Side-chain replacements in a minibinder against an M23 family metallopeptidase

An arginine stood out on the target, an M23 family metallopeptidase, projecting from a strand that paired with a strand of the 64-residue binder. All structures and outcomes here came from computational prediction rather than measurement, so any effect on binding is only an informed estimate.

Target sequence: MAQKLILPINKTRITAGYKNANYRKEFGYNHYGVDYTDQQKSDKTVWGSGDGVITHVGWSNSCGNVICAVYKNCQLTNGQVKDLTIRYYHLEKIYVKAGDKITKDTRLGLYGNTGASTGDHLHLEIDTDTKYPNYTPQIGKNSGVLKSGTDSTINPTLALYVKATAPDYQSVKNSGYDTVASSDLQFKNY

Starting binder sequence: MELTIAEVLEIAAEVVGVDPSELEDGIDYEVFFFYPEDDPGFYVLVEPRDKSKKPYRLRLPVAD

The two are predicted to dock like this:
Amino acid sequence: MAQKLILPINKTRITAGYKNANYRKEFGYNHYGVDYTDQQKSDKTVWGSGDGVITHVGWSNSCGNVICAVYKNCQLTNGQVKDLTIRYYHLEKIYVKAGDKITKDTRLGLYGNTGASTGDHLHLEIDTDTKYPNYTPQIGKNSGVLKSGTDSTINPTLALYVKATAPDYQSVKNSGYDTVASSDLQFKNY
Amino acid sequence: MELTIAEVLEIAAEVVGVDPSELEDGIDYEVFFFYPEDDPGFYVLVEPRDKSKKPYRLRLPVAD
């Protein structure tokens, strides 16, 4: 039965998107995940995204503390179903070990600033490769088998769900949004 | 039913009047997601990095 993986952070913002052009231009290689953080850092808990298994817990100089998990039968936004690896980087605390079975209610760890990172955030990667789940194309040597030039990652936004519905865009446009002054746009008590 | 982040960004982009990729990549906009403690909704805040442009707040119903 297909499962819908949930966003593993309850309160967050996107600070750097998947394969964004500025990252590629500045660093000379792609951003193979999405960077998430909370403005106030009030709850840095990283949760499981669904029913899965922890396949790797470790460290590398670039990724810091790393968790890798495999989730089977994950539904994508286009209706396709795939087994997916999620990799979680820069953690300051890890609550799980390789072999653990997890659910969306499992606390995996706390995101932090370990490894090659300039501030508290989660770097999250999703990969269709479940054979070598503990690497990215750029850093696979340190955490698994390197496949130079191979990119099996997908954009996490295509696979992560939130608990929200919208019947259609016109209904949301007419009833479900407002505009706010920039000084009022903040995470106060949200 | 539940929406992917991609579907949420499509809705927000229609409201803001931009292409969804402009919200996704984090270059010209910061996009925030949260469930408020005191409000049974799911919020999407779109803050342009250019502070001369207006920000947006969308409230979507929470799925069971």

That arginine was the target's Arg13. Beyond the strand pairing, both ends of the binder lay along the target loop spanning Tyr161 to Ala166. Each new design was compared with the working design, the best obtained up to that point.

The first replacement was I5M, in the binder's first helix, where Ile5 packed against the target's Leu7, Thr157 and Leu160. The score did not separate this design from the starting one. Methionine kept all three partners and the backbone hydrogen bond to the target's Leu160, suggesting that a flexible hydrophobic chain could serve as well as a branched one.

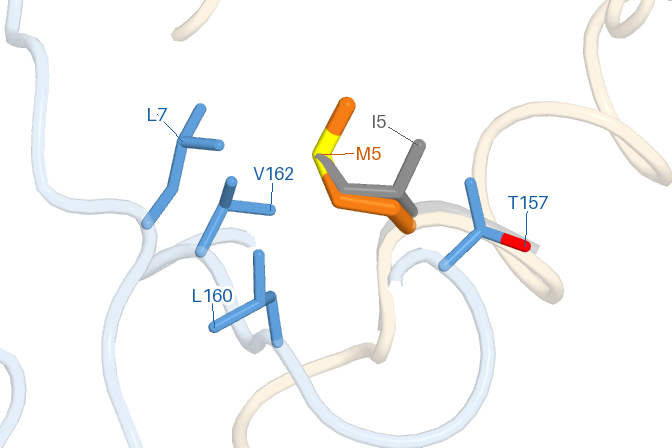
I5M beside target Leu7, Thr157 and Leu160, with the old side chain gray, the new one orange and target residues blue. Each close-up shows one of several predicted models, with close polar atoms joined by dashes; only those that persist from model to model count as bonds in the text.

L3D and V31I came together. The binder's Leu3, in the N-terminal loop, packed on target Ala164 through Ala166, while its Val31 made a strand-pairing backbone bond to target Ile14. This design was far inferior by the score, and no reliable bound arrangement was predicted. Putting a carboxylate where leucine had covered small, uncharged residues was the likelier problem, although neither replacement was tested alone.

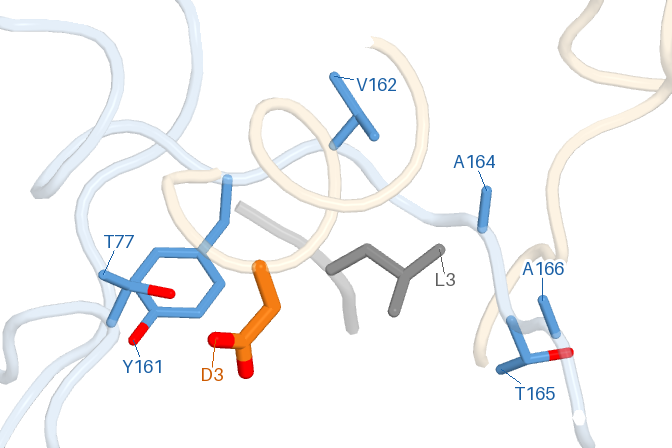
L3D, overlaid on the earlier design's pose, near target Ala164, Thr165 and Ala166.

I11L altered a first-helix residue that rested on the target's Tyr169. The result was level with the working design. Leucine only grazed the target's Ala166 and Pro167, so the tyrosine contact appeared dispensable.

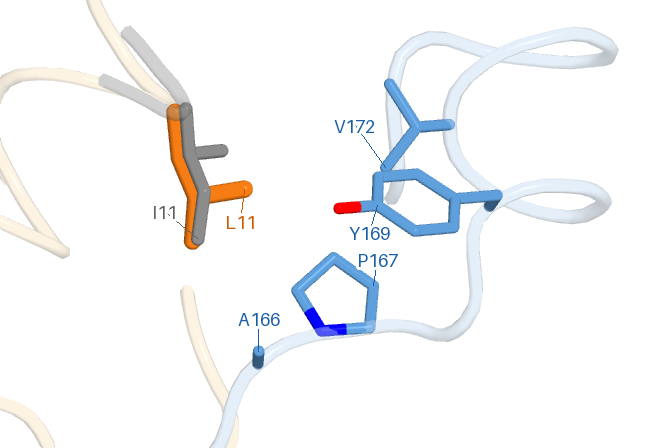
I11L with target Ala166, Pro167 and Tyr169.

In the same helix, V8L enlarged a side chain that just reached the target's Val162. The score was essentially unchanged. Leucine made the same faint contact, so the extra carbon apparently found nothing more to cover.

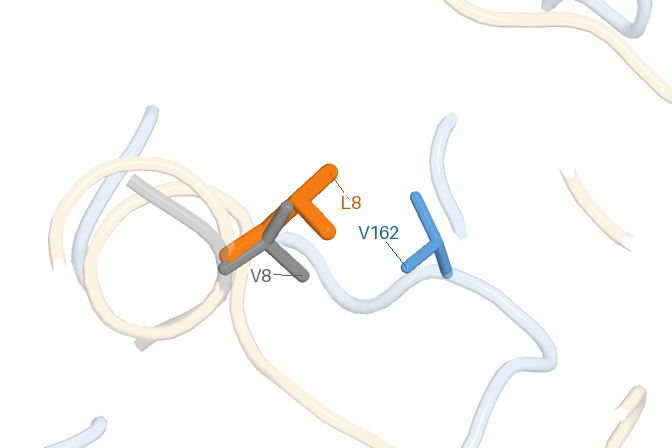
V8L beside target Val162.

E2Q removed the charge from the binder's Glu2, a loop residue that formed a salt bridge with target Lys4 and packed on target Tyr161. The two designs scored about equally. Glutamine gave up the salt bridge, stayed on the tyrosine and hydrogen-bonded to the backbone of target Val162. Either the new bond compensated or the ion pair had contributed little.

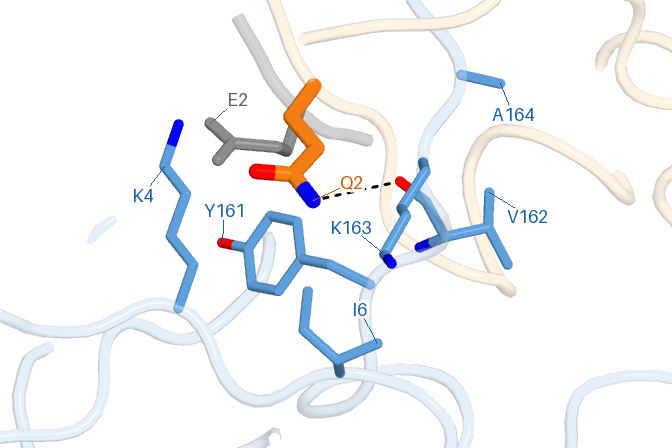
E2Q among target Lys4, Tyr161 and Val162.

F33W and L45H changed neighboring binder strands. Phe33 packed on the target's Ile14, and Leu45 on the target's Leu185 and Phe187. By the score, the pair was far inferior. Tryptophan reached further, adding target Leu7, Thr12 and Tyr36, while histidine lost target Phe187. The larger ring may have crowded the strand pairing, or the polar histidine may have suited its hydrophobic surroundings poorly. In either case, touching more residues did not ensure a better design.

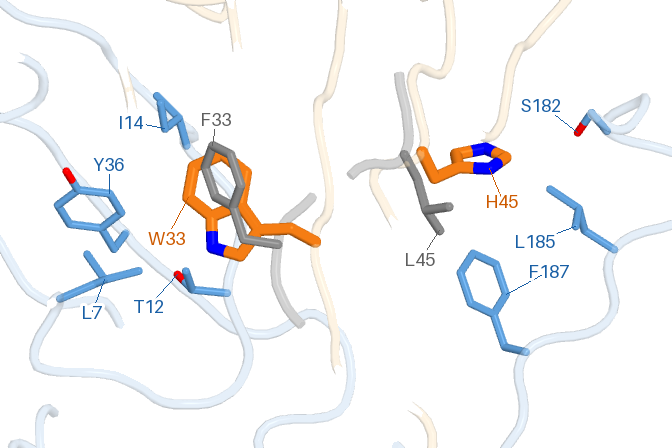
F33W and L45H with target Leu7, Thr12, Ile14, Tyr36, Leu185 and Phe187.

E2M returned to the binder glutamate that engaged target Lys4 and Tyr161. This design was superior by the score and became the working design. Methionine packed against the target's Lys4, Ile6, Tyr161 and Lys163. Lysine has a long hydrocarbon stem beneath its charge, so these residues together could offer a largely nonpolar surface. Since glutamine had made no difference, the gain probably came from hydrophobic packing rather than from simply removing the charge.

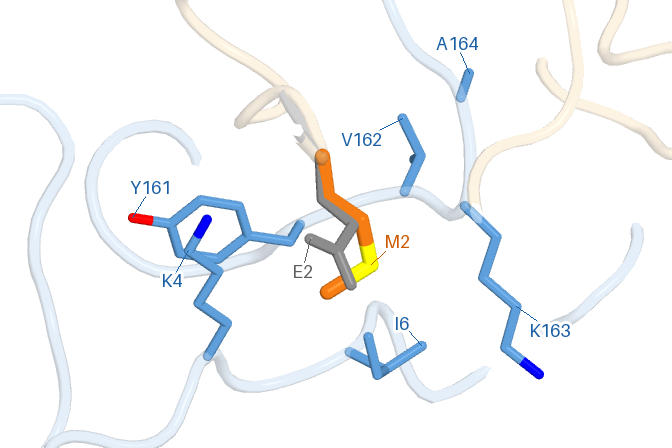
E2M among target Lys4, Ile6, Tyr161 and Lys163.

I27N placed an amide in a binder loop where isoleucine lay against the target's Asn20 and Asn22. It scored on a par with the working design. Asparagine hydrogen-bonded to both, but such bonds must displace bonds to water, which may explain why the closer chemical match brought no gain.

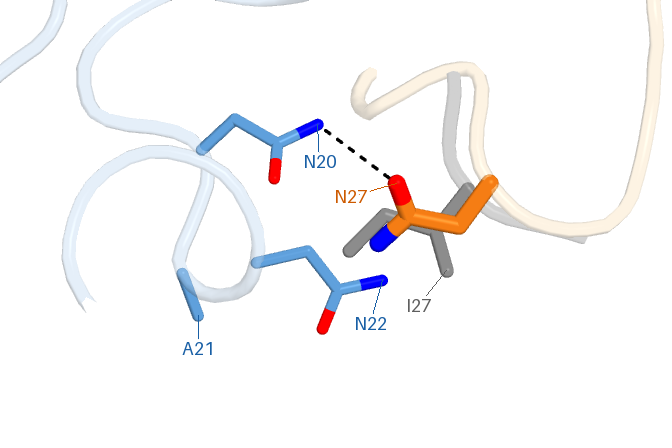
I27N beside target Asn20 and Asn22.

F32E was combined with A63V. On the binder's pairing strand, Phe32 packed against target Arg13. Near the C-terminus, the binder's Ala63 packed on target Lys163 and Ala164 and bonded to the lysine's backbone. The score rated this design superior, and both replacements were carried forward alongside E2M. Glutamate formed a salt bridge with target Arg13, as did the binder's Glu47, although the new charge also sat near target Asp38. Valine kept alanine's contacts and added target Thr165. Charge pairing and extra packing were both plausible causes, and their shares could not be separated.

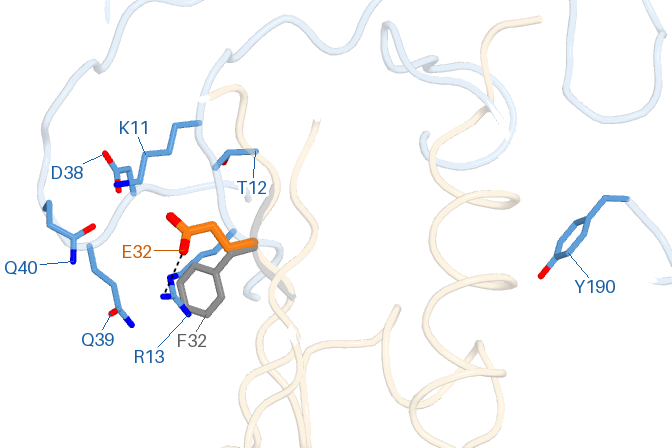
F32E near target Arg13, Asp38 and Gln39.

I5V and E7Q both fell in the binder's first helix, where Ile5 lay on target Leu7, Thr157 and Leu160, and Glu7 hydrogen-bonded to target Thr77. Together they left the score about where it was. Valine retained all three partners, while glutamine lost the hydrogen bond. Position 5 thus seemed to accept several hydrophobic shapes, and the bond from position 7 seemed minor.

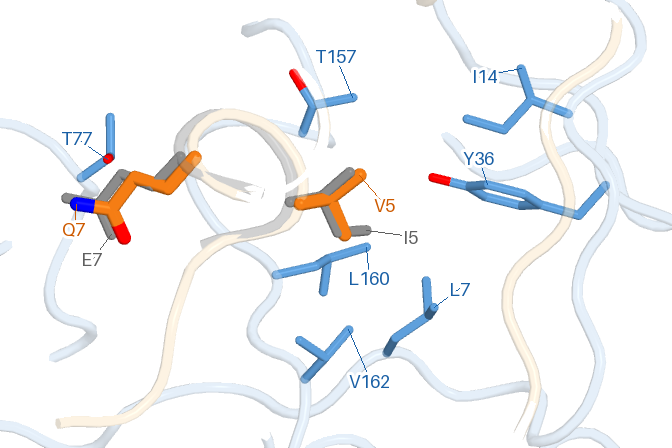
I5V and E7Q with target Leu7, Thr77, Thr157 and Leu160.

Next came E24L with L45R. Glu24, in the binder's second helix, hydrogen-bonded to target Asn155 and Thr157, while the binder's Leu45 by now had no consistent target contact. The design was inferior by the score. Leucine at position 24 still packed on the threonine but could make neither bond. The new arginine found no steady partner, and the binder's Glu32 and Glu47 lost their salt bridges to target Arg13, perhaps because it competed for them. Either replacement could have been responsible.

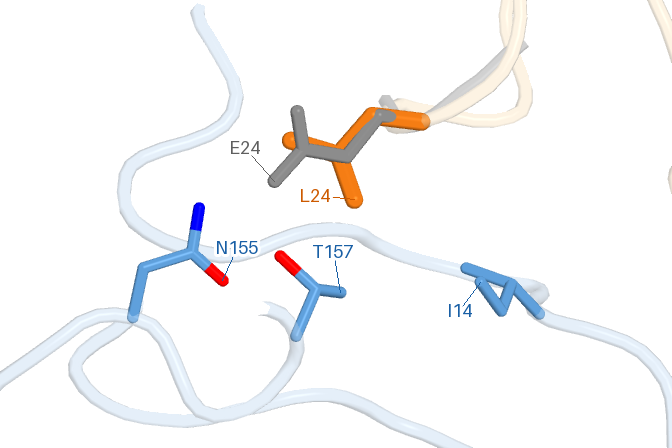
E24L near target Ile14, Asn155 and Thr157.

V62P put proline in the binder's C-terminal loop, where valine brushed the target's Lys163 and Ala164. The score registered no real difference. Proline also made only slight contact. The binder's Val63 lost its backbone bond to target Lys163, while its Pro61 gained a bond to target Thr165, possibly an even exchange.

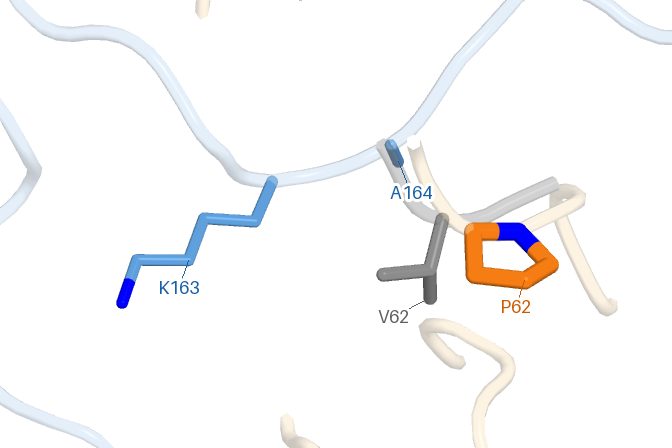
V62P beside target Lys163 and Ala164.

Another design paired I11L with E24L. The binder's Ile11 now only skimmed target Pro167, and its Glu24 held the bonds to target Asn155 and Thr157. This combination proved inferior by the score. Leu11 had no lasting target contact, Leu24 packed on target Ile14 instead, and the binder's Asp25 lost its bonds to target Gly17 and Asn20. Because I11L alone had been neutral in the starting design, losing the glutamate was the likelier cause.

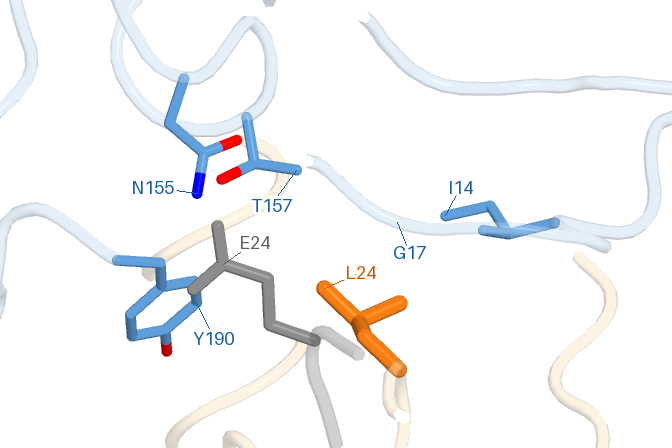
E24L with target Ile14, Gly17, Asn155 and Thr157.

E24F put an aromatic ring in place of the same hydrogen-bonding glutamate, and K54N changed a binder loop residue with no regular target contact. The score placed this design as inferior to the working one. Phenylalanine made only glancing contacts, including with target Asn155 and Thr157, and the binder's Asn54 had no steady partner. Like leucine, the ring could not replace the carboxylate's hydrogen bonds, which plausibly explained the decline.

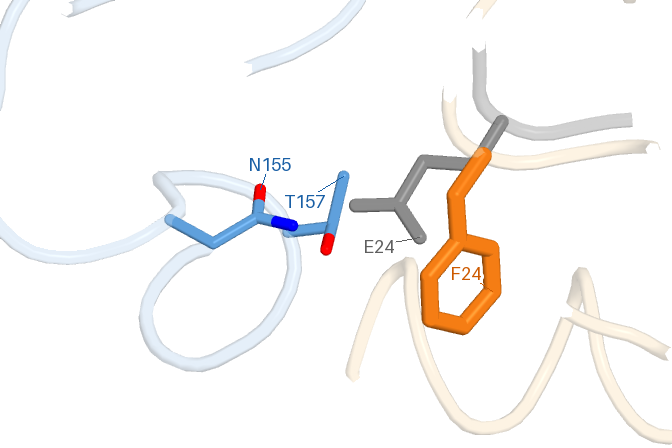
E24F beside target Asn155 and Thr157.

F34Y and Y56F added a hydroxyl on one binder strand and removed one from another. Phe34 packed on the target's Lys11, and Tyr56 lightly touched the target's Tyr177 and Asp178. The outcome was effectively a tie. The new tyrosine stayed on the lysine and the new phenylalanine settled against target Tyr177, suggesting that neither hydroxyl mattered much.

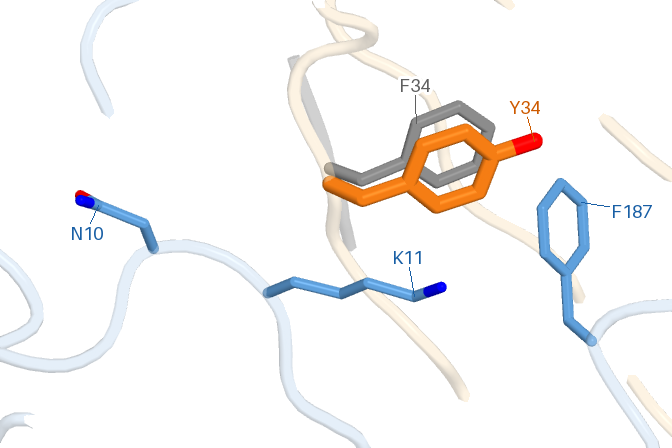
F34Y near target Asn10, Lys11 and Phe187.

L9R introduced a charge into the binder's first helix, at a leucine with no persistent target contact. This design was far inferior by the score. Arginine scarcely reached target Thr157, yet the binder's Glu24 lost both hydrogen bonds and its Thr4 lost the bond to target Thr77. The leucine may have supported the binder's own core, holding those residues in position.

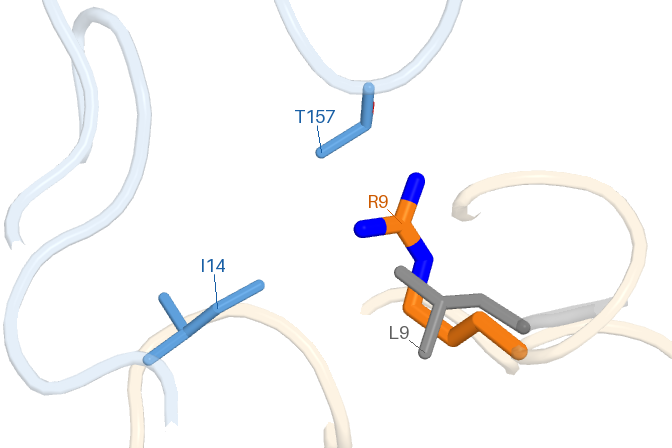
L9R near target Ile14 and Thr157.

R59L removed a charge from the binder's third strand, where the arginine had no stable target partner. The score stayed much the same. Leucine made only a fleeting contact with target Tyr190, consistent with a position at the margin of the interface.

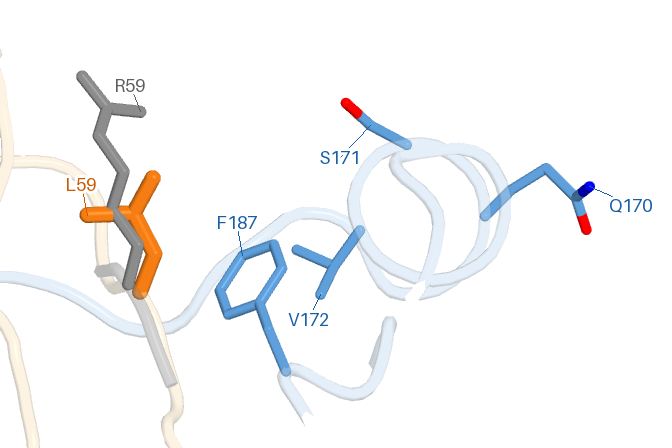
R59L with target Gln170, Ser171, Val172 and Phe187.

The best design overall carried E2M, F32E and A63V. It was far superior to the starting design by the score, and its interface was predicted with confidence.

Final binder sequence: MMLTIAEVLEIAAEVVGVDPSELEDGIDYEVEFFYPEDDPGFYVLVEPRDKSKKPYRLRLPVVD

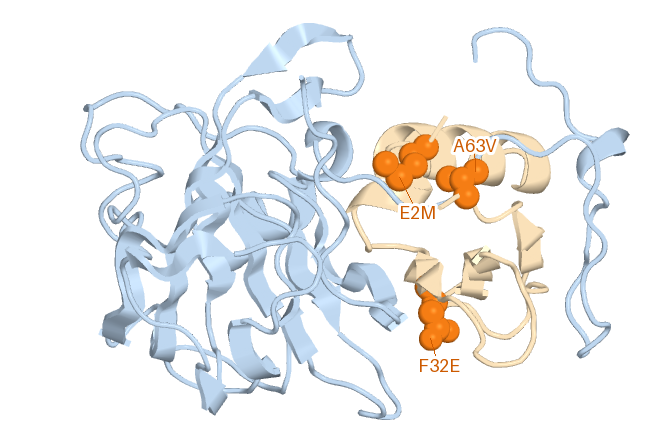
The final complex, with the target pale blue, the binder pale orange and the side chains that differ from the start as orange spheres.

The predictions favored a binder that held the target's strand and loop through backbone hydrogen bonds, with suitable side chains around them. Binder positions 31 and 33 paired with target Ile14 and Thr12, while positions 3, 61 and 63 followed target Val162 through Thr165. Hydrophobic side chains suited the N-terminal end: methionine at position 2 over target Lys4, Ile6, Tyr161 and Lys163, leucine at 3, and isoleucine, methionine or valine at 5. Glutamates at binder positions 30, 32 and 47 met target Arg13, and valine at 63 packed along the target loop, though the replacements at 32 and 63 were favored only as a pair.

The predictions also favored keeping glutamate at binder position 24 to bond with target Asn155 and Thr157, since every design with a hydrophobic residue there was inferior, albeit always with a second replacement. The clearest thing to avoid was arginine at position 9, despite the original leucine's lack of target contact. Aspartate at 3, tryptophan at 33 and histidine or arginine at 45 were also suspect, but appeared only in combinations. Modest changes at peripheral positions such as 8, 11, 59 and 62 offered little gain in predicted binding.